# Reading a minibinder interface on an ArnR1-like winged helix domain

The starting design is an 83-residue minibinder that lays its first helix across an ArnR1-like winged helix-turn-helix domain-containing protein from a Candidatus Bathyarchaeota archaeon. All structures and outcomes here come from calculation, and no affinity has been measured.

Target sequence: MYTINISSFISGFLARSFKYRDRTTIVTDILKSISNSPFGKKKTQIMQSANLNYTQANRYIKLLIMNGFILITDTETYKITTKGLRFLQTVEQQKIRTRLM

Starting binder sequence: SIKDVLSFFNILIDLAEEEGDFGPEFRRNVKETLAPMVRAYVREKGGEEQERKLDRIVRKAARDPNPKGLLEELRRLVDEIEQ

The predicted pose of the binder on its target:
Amino acid sequence: MYTINISSFISGFLARSFKYRDRTTIVTDILKSISNSPFGKKKTQIMQSANLNYTQANRYIKLLIMNGFILITDTETYKITTKGLRFLQTVEQQKIRTRLM
Amino acid sequence: SIKDVLSFFNILIDLAEEEGDFGPEFRRNVKETLAPMVRAYVREKGGEEQERKLDRIVRKAARDPNPKGLLEELRRLVDEIEQ
């Protein structure tokens, strides 16, 4: 009989964290996904790579465009802007600094 | 730049308003991302007066949470430093 396993409890806690993403992680996942494609990505590609449904994708993309982090092209692909790249670099530098401290 | 970080938090506030929830996730992002980045910026680019202003802004936000007001005050502080 397997009554309680502390390792199993910790693993379940970590798995729960993977299932639920905060808004910051979603934004950075979108920006990373788009930045990896020099020609940009279509909405469905962003949805797949950032694990978003249609409602989430529309909401986040709209706000990212409004705040100047991405832009939409004539072929309806989304590309990262210079502002978006600077922000992504800032977030990554902050995460590195936090981990090393 | 720090202004890009503030633009990001404007996105987070808009998302939280649409979902009707300024719960633990939003507060965590403020504590773990926004506040450290702004404090580091003010320490590097500002002076003692700007650090005191930041302390007052943070204390006010802790007593009376107003996410849009917080961003407005932080933006003004950044503008003051960069003029």

On helix 1, the binder's Phe8, Ile11 and Leu15 form a nonpolar stripe against the target. Acidic residues lie at either end: Asp4 pairs with target Arg86, while Glu18 and Glu19 meet a basic patch formed by target Arg23 and Arg59. Helix 2 touches the target through Glu25.

Each variant is made from the best design so far, called the parent sequence, and compared with it. Replacements always refer to the binder.

## Helix 1 and the polar contacts nearby

What happens with L15H, in helix 1? The variant is predicted to bind worse. Leu15 lies against target Tyr60, Leu63, Arg23 and Arg59, whereas with histidine the calculation finds no reliable placement for the binder. Arginine has a stretch of nonpolar carbons beneath its charged tip, so this site is probably greasier than it looks and a poor home for a polar ring. Leu15 stays.

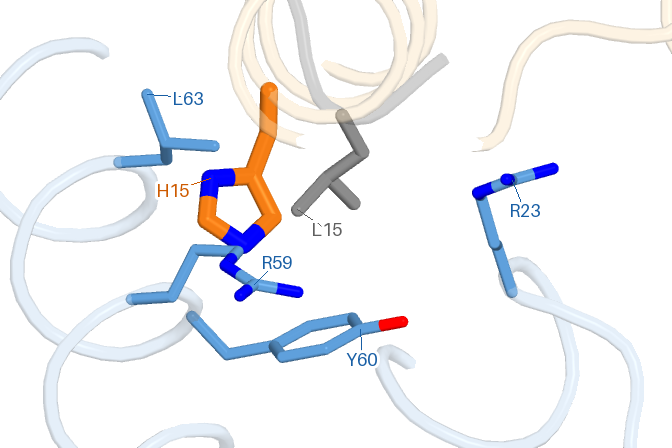
L15H laid onto the parent's pose, with the old side chain in gray, the new one in orange, and target Arg23, Arg59, Tyr60 and Leu63 in blue. Throughout, dashed lines are the polar contacts of just the one model drawn; a bond that most other predictions lack is treated as absent in the text.

How does E18R + E25Q fare, with one replacement in each helix? The calculation disfavors the pair, and it is dropped. In the parent sequence, Glu18 forms a salt bridge with target Arg59, and Glu25 hydrogen-bonds to target Tyr20 while sitting near the like-charged Asp22. The variant's binding mode is uncertain. Turning an acid into a base beside Arg59 could well cause repulsion, but the two effects cannot be separated.

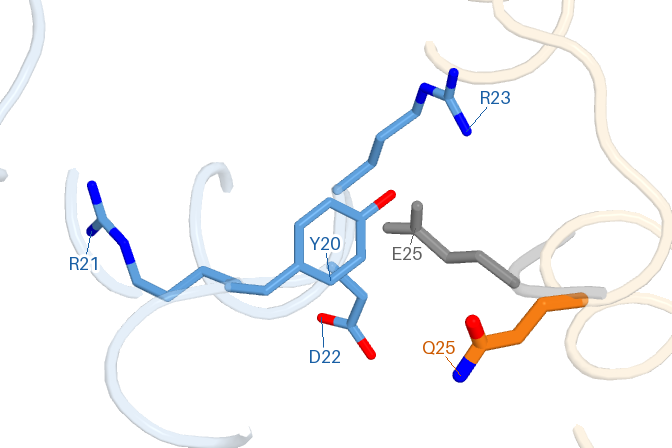
E25Q laid onto the parent's pose, near target Tyr20, Arg21, Asp22 and Arg23.

What about F8V, earlier in helix 1? This variant is predicted to bind worse, so Phe8 remains. Its ring occupies a pocket lined by target Thr24, Val27, Phe69 and Phe87. The valine variant has no dependable modelled complex, plausibly because so short a side chain leaves much of the pocket empty.

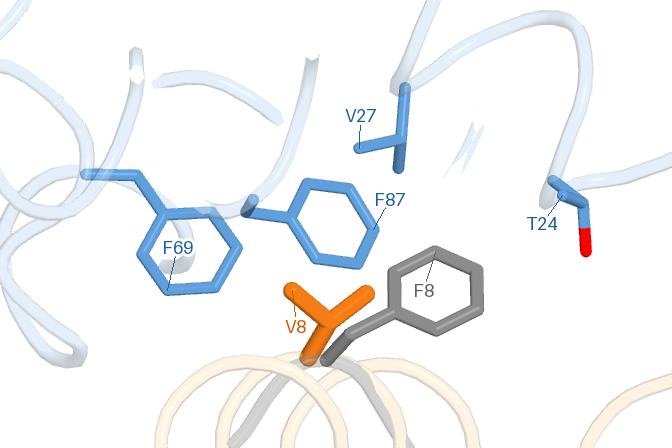
F8V laid onto the parent's pose, among target Thr24, Val27, Phe69 and Phe87.

And if the change is F8G + N10L? It is disfavored by the calculation and set aside. Glycine removes the ring from the pocket and tends to loosen a helix, while leucine cannot make Asn10's hydrogen bond to target Asn67. With the binder's placement again unresolved, either loss could be responsible.

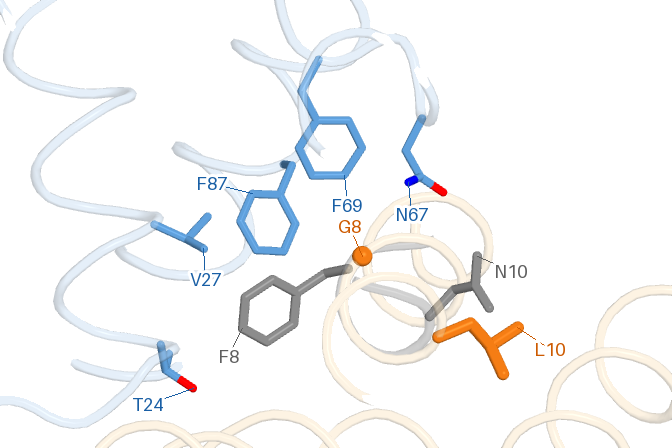
F8G + N10L laid onto the parent's pose, with target Thr24, Val27, Asn67, Phe69 and Phe87.

## Helix 2 and the aromatic pocket

What does P36R do, in the middle of helix 2? The variant is predicted to bind far better and becomes the parent sequence. Pro36 had no consistent contact with the target, and Arg36 ends up near target Arg16, a like charge, so its own contacts do not explain the gain.

The whole binder shifts, however. Its Ile2 and Val5 now meet target Ile6, and Asp4 reaches target Phe87, although Phe8 loses touch with target Phe69. Proline lacks the backbone NH that a helix uses for hydrogen bonding, so removing it may let helix 2 take a shape that fits the target better.

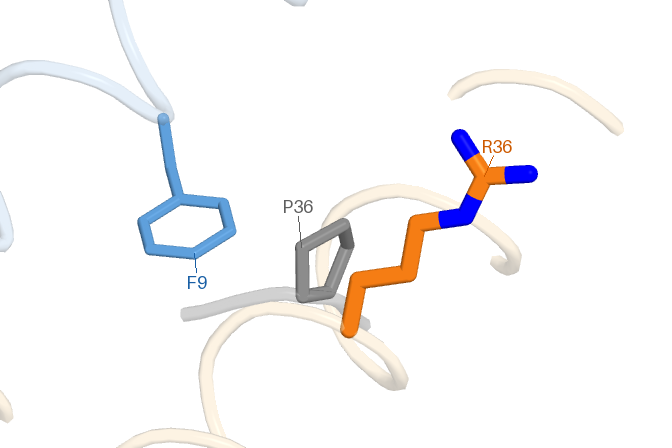
P36R near target Phe9, with the old binder laid onto the new pose.

How does the new parent sequence respond to F8W + E44M? The calculation strongly disfavors the variant, and it is not kept. Phe8 touches target Ile10, Thr24 and Phe87, and tryptophan adds target Phe13, Leu14 and Phe69. Met44 rests against target Tyr2, Thr3 and Ile4 but gives up Glu44's hydrogen bond to the Ile4 backbone.

Elsewhere, binder Asn29, Met37 and Ala40 lose contacts with target Arg16, Ile6 and Ile4, respectively. The larger ring may pry helix 2 away, or the lost hydrogen bond may release it. A side chain that touches more residues does not necessarily improve the whole interface.

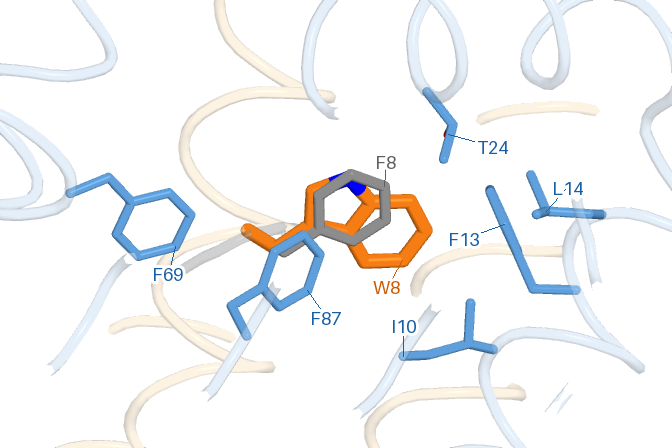
F8W among target Ile10, Phe13, Leu14, Thr24, Phe69 and Phe87.

Where does N29D, in helix 2, lead? It is favored by the calculation and carried forward. Asn29 lay against target Phe13 and made a backbone hydrogen bond with Arg16. Aspartate keeps the Phe13 contact, forms a salt bridge with Arg16 and hydrogen-bonds to Tyr20. Binder Glu32 also pairs with Arg16, though a few contacts disappear, including the bond from binder Thr33 to that arginine. Adding a complementary charge with almost no change in shape is the likely advantage.

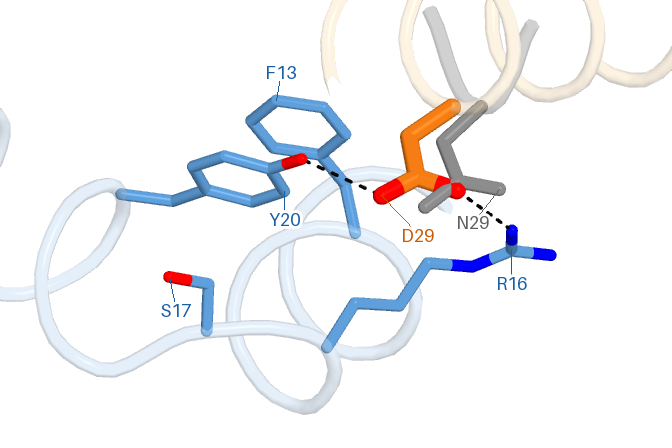
N29D beside target Phe13, Arg16, Ser17 and Tyr20.

## The acidic positions and their neighbors

What comes of lengthening two acids in helix 1 with D4E + D14E? The variant is predicted to bind better, and both replacements enter the parent sequence. Glu4 preserves the aspartate's contact with target Lys83 and salt bridge to Arg86, and now also nestles against Arg86 and Phe87. Glu14 touches target Leu63, just as Asp14 did. Extra reach could help, as could glutamate's greater preference for helices, but this comparison cannot assign the credit.

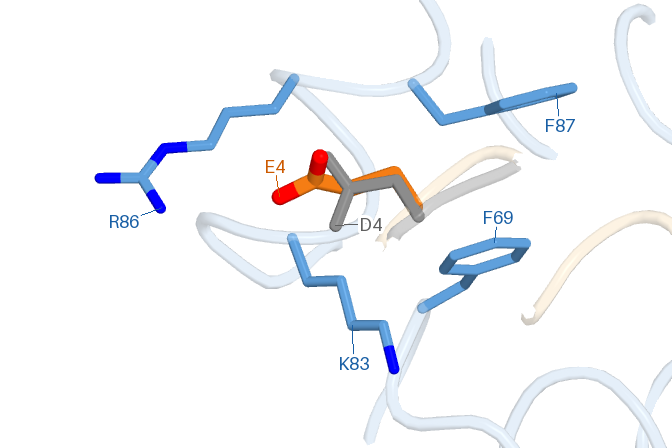
D4E with target Phe69, Lys83, Arg86 and Phe87.

How is F26L received, near the start of helix 2? The prediction is for far worse binding, so Phe26 is retained. Phenylalanine leans on target Tyr20, and leucine touches both Tyr20 and Phe13. Around it, binder Leu12 trades target Phe13 for Tyr20, Asp21 loses its close fit with target Lys19, and Glu19 loses its with target Arg59. These changes do not readily explain so large a drop, though the ring may help brace the two helices against this surface.

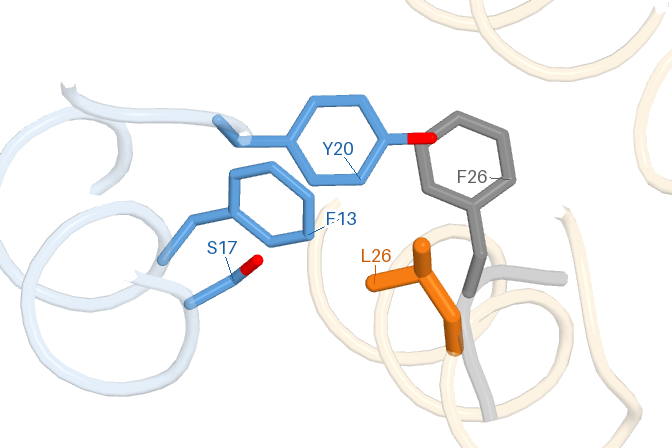
F26L near target Phe13, Ser17 and Tyr20.

What if another acid is lengthened, with D29E? The calculation disfavors it, leaving Asp29 in place. Glutamate still touches target Phe13 and pairs with Arg16, but it loses contact with Tyr20, hydrogen bond included. Binder Glu32 also loses its salt bridge to Arg16. Since the charge is unchanged, geometry seems to matter: the shorter acid can serve both Arg16 and Tyr20.

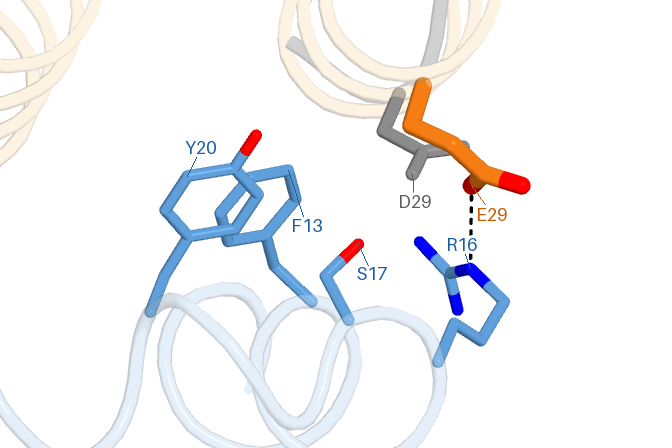
D29E beside target Phe13, Arg16, Ser17 and Tyr20.

What is the effect of two glutamines in helix 1, L15Q + E19Q? This variant is predicted to bind worse and goes no further. Gln15 gains a hydrogen bond to target Tyr60 but loses leucine's contacts with Arg23, Arg59 and Leu63. Gln19 only grazes Arg59, where glutamate formed salt bridges to both arginines. One new hydrogen bond apparently cannot repay the combined loss of nonpolar contact and charge pairing.

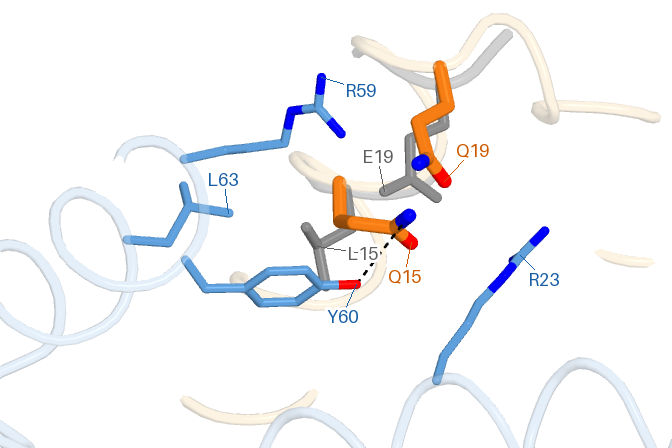
L15Q + E19Q facing target Arg23, Arg59, Tyr60 and Leu63.

## Along the faces of both helices

How does V5L compare, near the binder's N-terminus? Predicted binding is about the same, and the parent sequence keeps Val5. Leucine holds valine's contacts with target Ile6 and Ile10 and extends to Phe87, while binder Phe9 gains target Ile10. Against that, binder Phe8 loses target Phe69, which it touches in the current parent, and Glu44 loses its bond to the target's Ile4 backbone. The gains and losses may simply cancel.

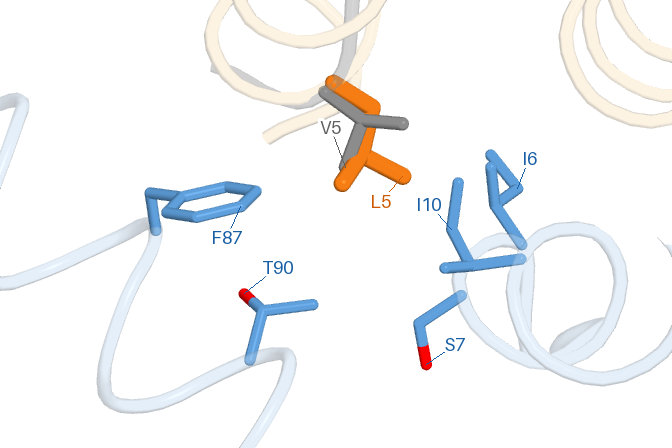
V5L among target Ile6, Ser7, Ile10, Phe87 and Thr90.

What follows from R36P, which restores the original residue? The reversal is strongly disfavored by the calculation, and Arg36 stays. Arginine lies along target Phe9, whereas proline ends up by target Gln94 as the binder shifts. Binder Val5 leaves target Ile6 and Ile10, binder Phe9 leaves target Phe13, and Asp29 lands near the like-charged target Asp22. This supports the inference that position 36 influences how the whole binder sits.

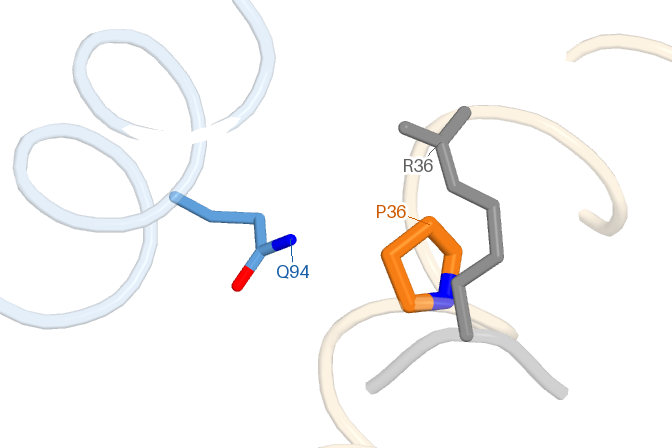
R36P near target Gln94, with the old binder laid onto the new pose.

And what of L15V? The calculation finds little difference, so the parent sequence is unchanged. Valine gives up target Leu63 but keeps Arg23, Arg59 and Tyr60. Set beside the histidine and glutamine variants, this suggests that nonpolar character matters more here than exact size.

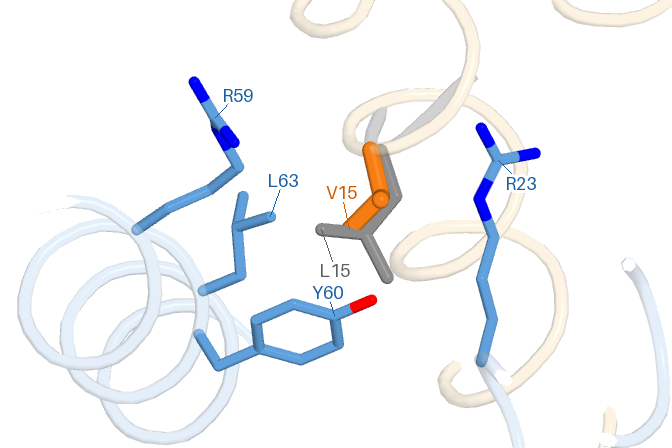
L15V with target Arg23, Arg59, Tyr60 and Leu63.

How does helix 2 take D29I + R36W? The variant is predicted to bind far worse, and neither replacement is adopted. Ile29 still touches target Phe13 and Arg16, but it forms neither the salt bridge to Arg16 nor the hydrogen bond to Tyr20. Trp36 meets target Phe9 as arginine did, and binder Phe8 loses target Phe69. The missing polar pairing is a plausible cause, although tryptophan may contribute too.

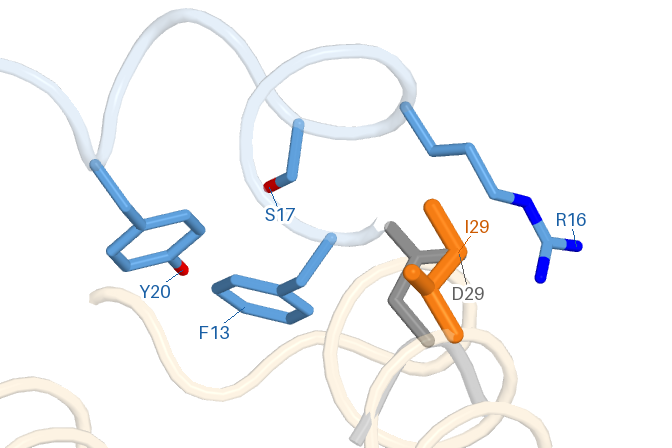
D29I beside target Phe13, Arg16, Ser17 and Tyr20.

What does E4D do on its own? The calculation rates it about level with the parent sequence, which keeps Glu4. Aspartate retains the Lys83 contact and Arg86 salt bridge on the target, while losing the snug fit against Arg86 and Phe87. That extra reach therefore seems dispensable. The earlier gain from D4E + D14E probably owes more to D14E, though its unchanged contact with target Leu63 does not show why.

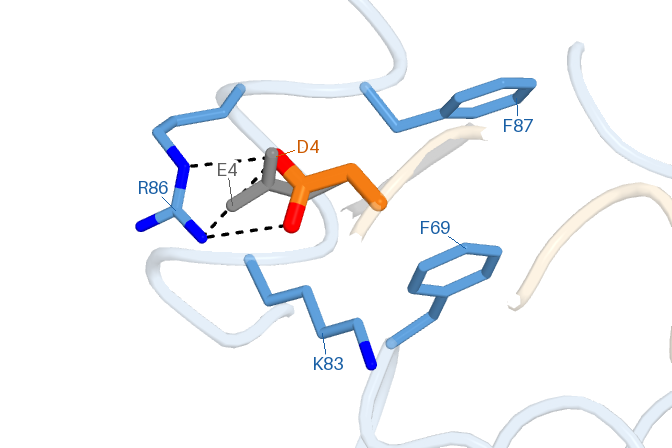
E4D with target Phe69, Lys83, Arg86 and Phe87.

## The interface as a whole

The best design carries D4E + D14E + N29D + P36R. It is predicted to bind far better than the starting design, with a confidently modelled interface involving both helices.

Final binder sequence: SIKEVLSFFNILIELAEEEGDFGPEFRRDVKETLARMVRAYVREKGGEEQERKLDRIVRKAARDPNPKGLLEELRRLVDEIEQ

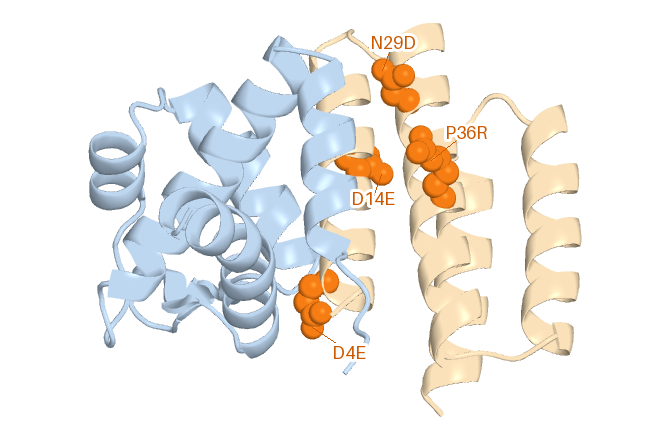
The final complex, with the target in pale blue, the binder in pale orange, and side chains that differ from the start as orange spheres.

On helix 1, the predictions favor a nonpolar stripe bordered by acids. Phenylalanine suits position 8, in the pocket by target Phe69 and Phe87; variants with smaller or larger residues there all fared worse, though only valine was tried alone. Ile11, never varied, continues the stripe, and positions 5 and 15 accept valine or leucine. Either acid serves at position 4, opposite target Arg86. Glutamate appears preferable at 14, and the glutamates at 18 and 19 complement the target's basic patch.

On helix 2, the predictions favor phenylalanine at 26 against target Tyr20, a short aspartate at 29 linking target Arg16 and Tyr20, and arginine over proline at 36, beside target Phe9. The main things to avoid are proline at 36, leucine at 26, a longer or uncharged residue at 29, a polar residue at 15, and the loss of acids that face the target's arginines.